The starting design is an 83-residue minibinder set against a nucleoside phosphorylase domain-containing protein from the Cyanobacteriota/Melainabacteria group. All structures and binding effects described here are computed predictions rather than measurements.

Target sequence: MEKGVSNLFGAFFVLKPKEIKASVVISPILYPKHFGSAEIHKSVLSYLVADFPGFTFVKTPMTQSAVFDLVLLLKKTKCREVVFIGALGGLLKGLKIGDVVTTNSAKPIQSVSSIHEETRKNLLAWKRRGVVGIDFETKAFFAAAKKAKLYARARYVVTDLPLNKPFYCEKSPEEKARIQIVLKQLCELNG

Starting binder sequence: MRVVVERGGVTIERYLDNARAVREALESAMDDVRELGDERLLDLLESLDREARRISGRPSDRFLRRVQRAIRAADRLRRRAAR

The binder's second strand pairs with a target strand, with backbone hydrogen bonds from binder T11 and E13 to target T102 and V100. Along it, binder V10 rests against target V101, P108 and V132, I12 against target L95 and D99, and Y15 against V182 and Q185 of a target helix. Salt bridges join binder E13 and R14 to target R155 and D99, while R20 and E35 in the binder's first helix pair with target E174 and K93. Each round makes a substitution in the best design so far, the incumbent.

Round 1 tries Y15F in the second strand, and predicted binding comes out about equal to that of the starting design. Phenylalanine keeps the contacts with target V182 and Q185 and adds V100. The tyrosine hydroxyl seems dispensable, but a tie leaves the incumbent in place.

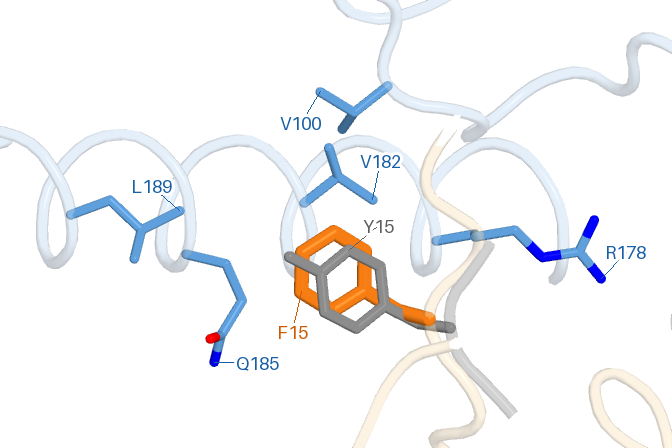
Y15F with target V100, V182 and Q185, showing the old side chain in gray, the new one in orange and target residues in blue. Dashes in these pictures mark polar contacts in a single prediction; a bond that most other predictions lack is treated as absent in the text.

In round 2, S28N in the first helix is predicted to enhance affinity. Serine only grazes target G94 and K96, whereas the longer asparagine lies against G94 and hydrogen-bonds to its backbone. That extra reach plausibly explains the gain, although binder N18 also acquires a hydrogen bond to target E174, and binder E35 loses its salt bridge. S28N is carried forward.

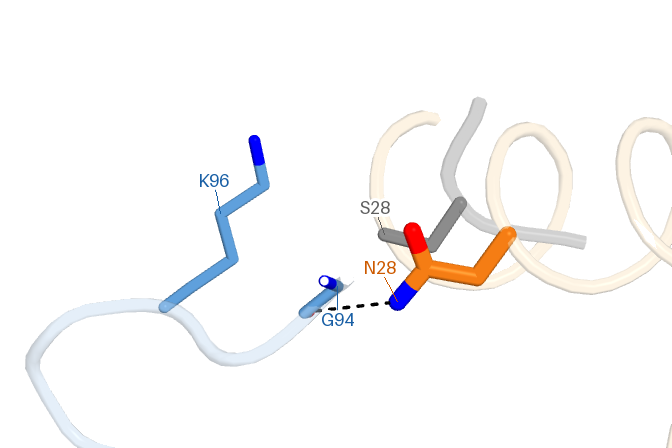
S28N beside target G94 and K96.

Round 3 makes G8N in a binder loop, and modelled recognition of the target is on a par with the incumbent's. Glycine is at the fringe of target P108 and V132. Asparagine meets target L92 and hydrogen-bonds to the G130 backbone, yet these contacts bring no clear benefit, and G8 stays.

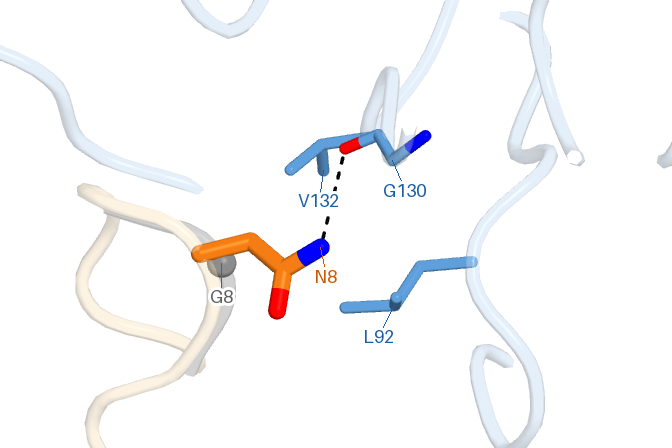
G8N with target L92, G130 and V132.

With A21I in place in round 4, binding is expected to be about the same as for the incumbent. Alanine, in the first helix, scarcely reaches target R178, while isoleucine leans against it. Binder R14 now also lies near R178, and repulsion between them may offset the packing. The substitution is set aside.

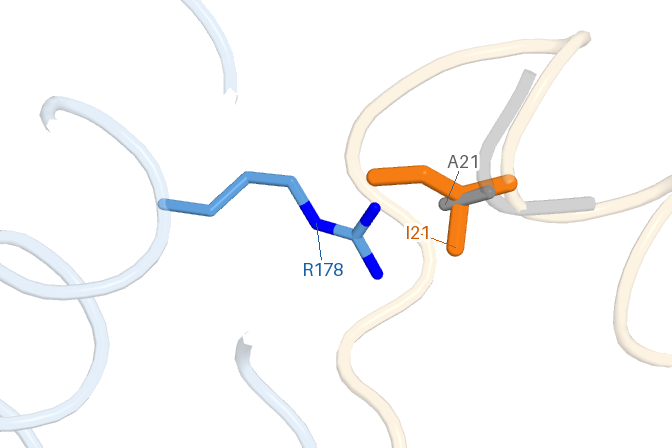
A21I next to target R178.

With T11L in round 5, computed binding comes out level with the incumbent's. Either residue hydrogen-bonds to target T102 through its backbone, which probably explains why the side chain matters little. T11 remains.

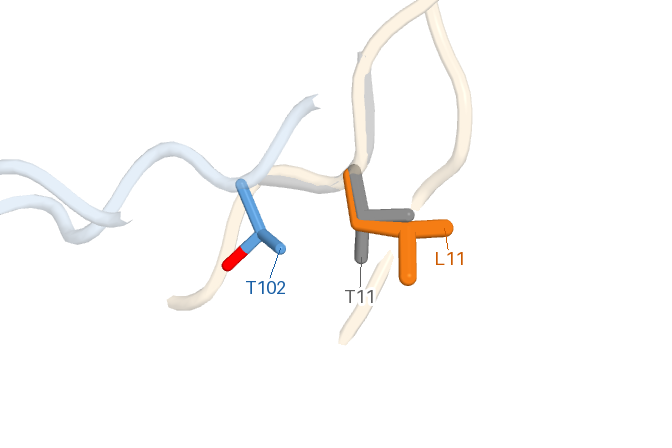
T11L opposite target T102.

Round 6 brings D17L, in the loop before the first helix, an affinity-enhancing change in the prediction. Aspartate makes only glancing contact with target I181, but leucine settles against both I181 and R178. An arginine offers a hydrocarbon stem as well as a charge, so the two can plausibly form a nonpolar ledge for leucine. D17L joins S28N in the incumbent.

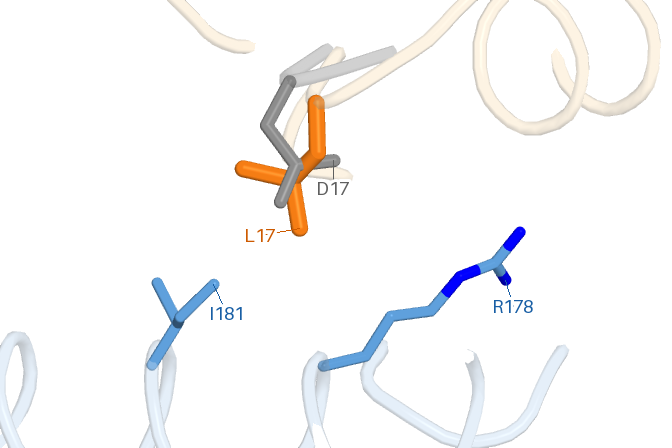
D17L with target R178 and I181.

In the N18S variant of round 7, predicted recognition roughly equals the incumbent's. Serine preserves this loop position's hydrogen bond to target E174, so either small polar residue appears to serve. Binder R20 loses its salt bridge to E174 without evident net cost. N18 is retained.

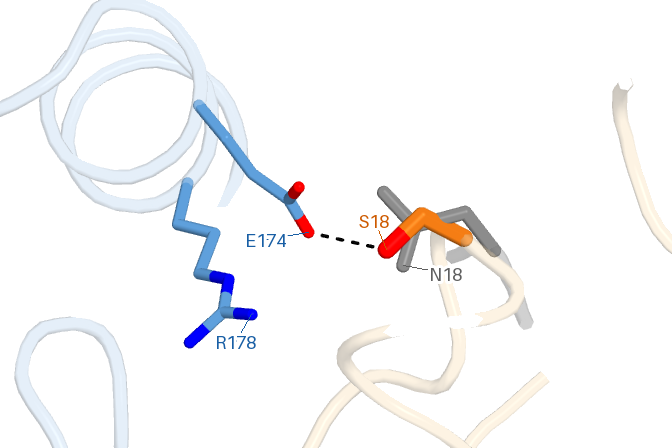
N18S near target E174 and R178.

Round 8 installs Y15N, and modelled binding is about as strong as the incumbent's. The ring's packing against target V182 and Q185 gives way to a hydrogen bond with Q185. Binder E13 also bonds to Q185, while binder L17 loses contact with target R178. Polar gains may balance packing losses, and Y15 stays.

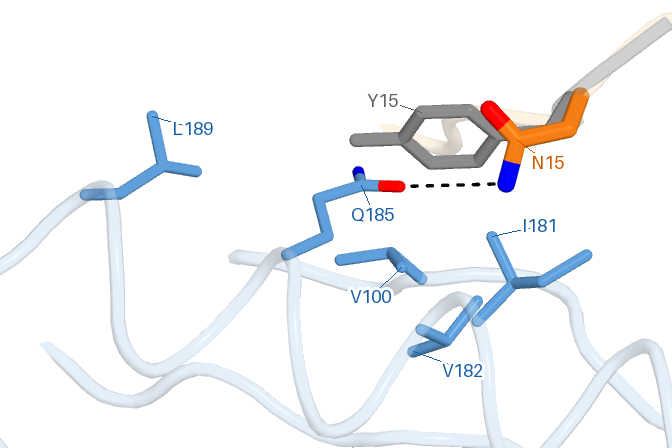
Y15N with target I181, V182 and Q185.

With Y15L in round 9, predicted binding again comes out about equal. Leucine covers target V182 and Q185, as tyrosine does, and adds I181, while binder R2 gains a hydrogen bond to Q185. Position 15 thus seems to accept aromatic, aliphatic and polar side chains. The incumbent is unchanged.

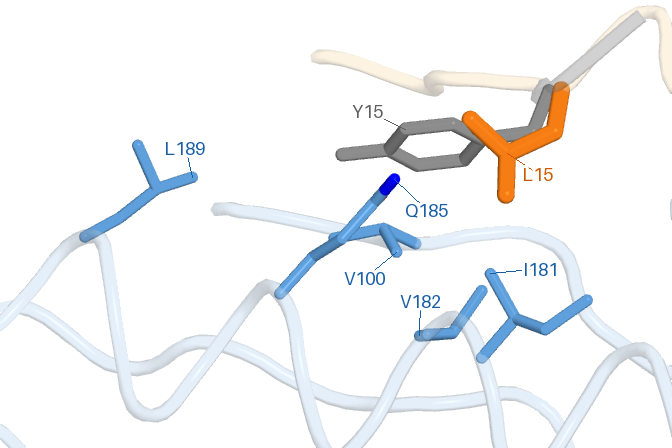
Y15L with target I181, V182 and Q185.

In round 10, E24K in the first helix is predicted to reduce affinity sharply. Glutamate lies against target K96 and forms a salt bridge with target R178. Lysine still touches K96, but forfeits the bridge and puts one positive charge beside another. Binder N18 also loses its hydrogen bond to target E174. Charge reversal at a basic patch is the likely cause, and E24 is kept.

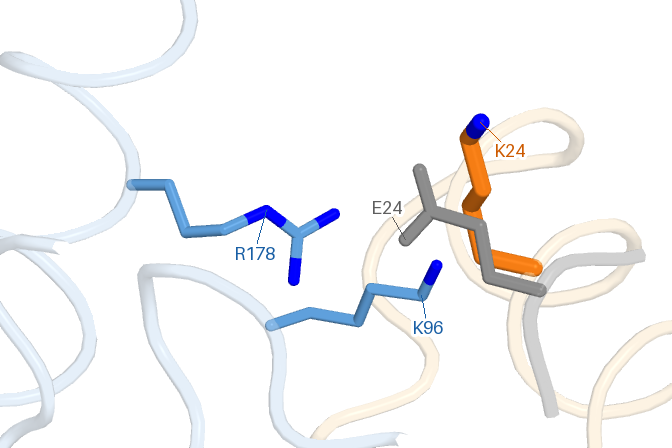
E24K with target K96 and R178.

In round 11's V10Y variant, computed recognition is much like the incumbent's. Tyrosine keeps target P108 and V132 but exchanges V101 for L92, which binder R7 ceases to contact. Binder G9 gains a backbone hydrogen bond to target T103. This looks like an even trade, and V10 remains.

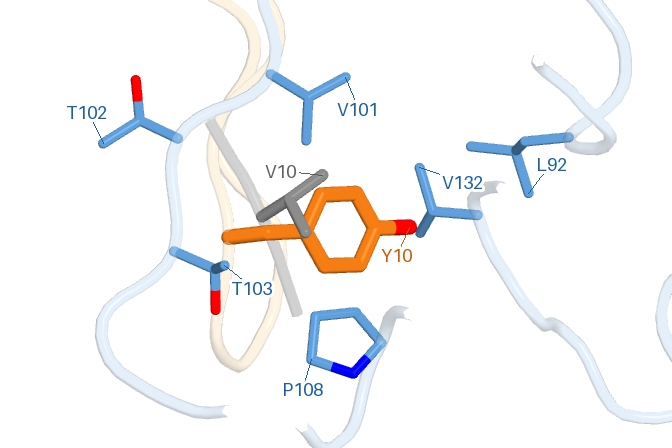
V10Y among target L92, V101, P108 and V132.

With G9D in place in round 12, expected binding is about the same as for the incumbent. The loop glycine only brushes target T103 and P108, whereas aspartate makes a backbone hydrogen bond to T103 and rests on P108. The contacts do not explain the lack of gain. G9 stays.

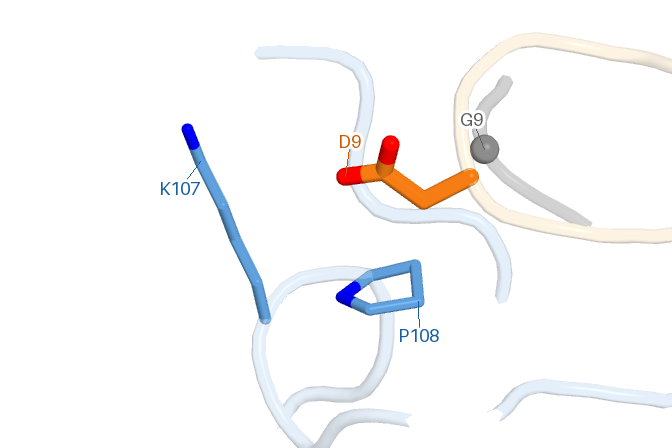
G9D beside target K107 and P108.

Round 13 tests L17R, and predicted binding comes out close to the incumbent's. Arginine retains target I181, gives up the packing against R178 and forms a salt bridge with target E174. Binder R20 loses its own bridge to E174, so one arginine may simply be replacing another. L17 is retained.

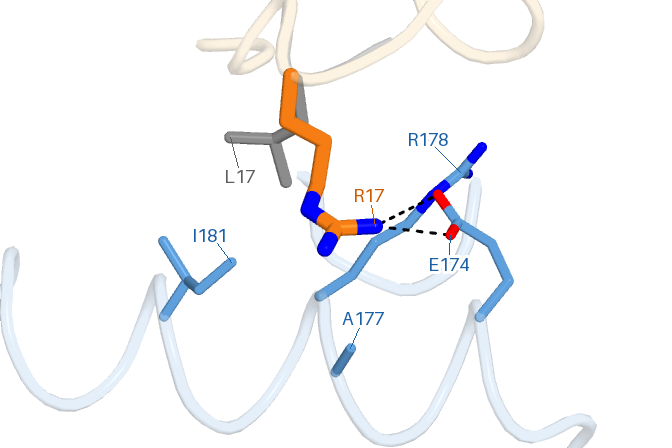
L17R with target E174, R178 and I181.

Round 14 returns to A21I, and this time the change is predicted to enhance affinity. As before, isoleucine turns a marginal contact with target R178 into packing, and binder R14 lies near that arginine. Binder Y15 also loses contact with target V182. The only sequence difference from round 4 is D17L, which suggests that L17 and I21 work together around R178. A21I is carried forward, a reminder that a substitution's value can depend on its neighbours.

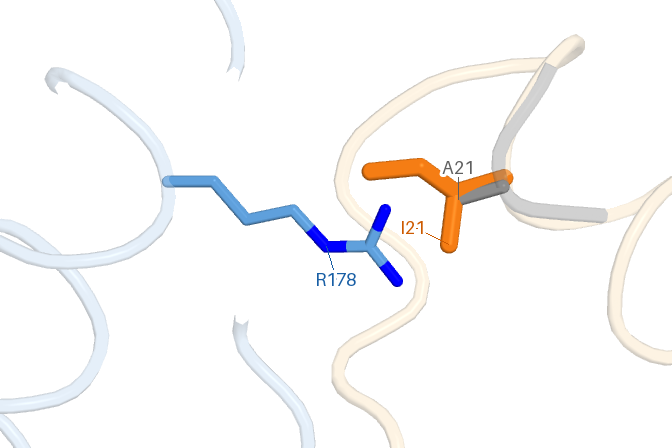
A21I next to target R178.

In the I21W variant of round 15, modelled recognition is poorer than in the incumbent. Tryptophan keeps target R178 and reaches V182, but binder L17 loses its contact with target I181, and binder E24 its packing against target K96. The bulky ring probably unsettles these neighbours, and I21 stays.

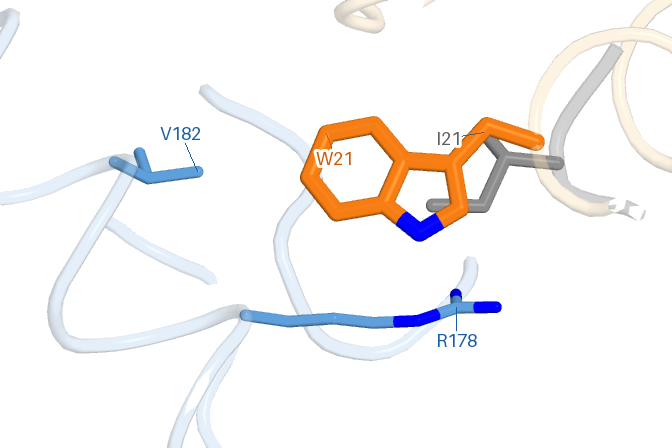
I21W with target R178 and V182.

With I21E in place in round 16, predicted binding is far weaker than for the incumbent. Glutamate replaces the packing against target R178 with a salt bridge, but also approaches the negative target E174. Binder R14 and Y15 gain contacts, and R14 is no longer close to R178, yet L17 and E24 lose the same packing as with tryptophan. Repulsion and lost nonpolar contact apparently outweigh the gains, and the substitution is dropped.

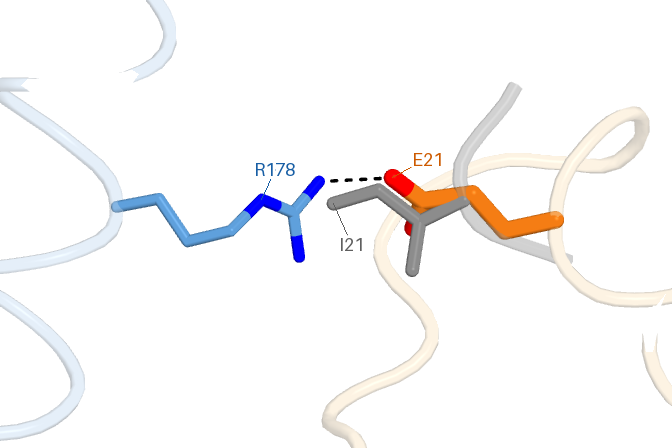
I21E next to target R178.

The best design overall is the incumbent from round 14, carrying D17L, A21I and S28N. It is predicted to bind far better than the starting design, and its interface is modelled with confidence.

Final binder sequence: MRVVVERGGVTIERYLLNARIVREALENAMDDVRELGDERLLDLLESLDREARRISGRPSDRFLRRVQRAIRAADRLRRRAAR

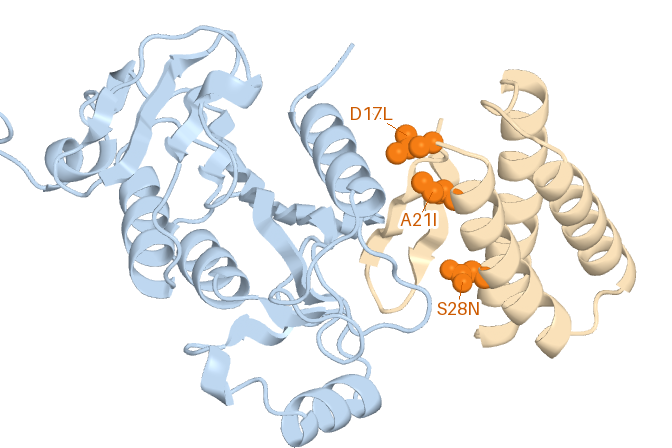
The final complex, with the target in pale blue, the binder in pale orange and the side chains that differ from the start as orange spheres.

Against this target, the predictions favor a binder that pairs its backbone with target V100 and T102 through positions 11 and 13. Nonpolar side chains at binder positions 10 and 12 and salt bridges from E13 and R14 accompany that pairing, although positions 12 to 14 are never varied. The gains lie beyond the strand: leucine at binder position 17 and isoleucine at 21 supply medium-sized nonpolar surfaces around target R178 and I181, and asparagine at 28 reaches the backbone of target G94. Glutamate at binder position 24 suits the basic patch of target K96 and R178.

Binder positions 8 to 11, 15 and 18 tolerate the substitutions tried without benefiting from them, and 17 also accepts arginine while 21 is alanine. The predictions argue against a positive charge at 24 and against a very bulky or acidic side chain at 21, even when that side chain makes an attractive new contact of its own.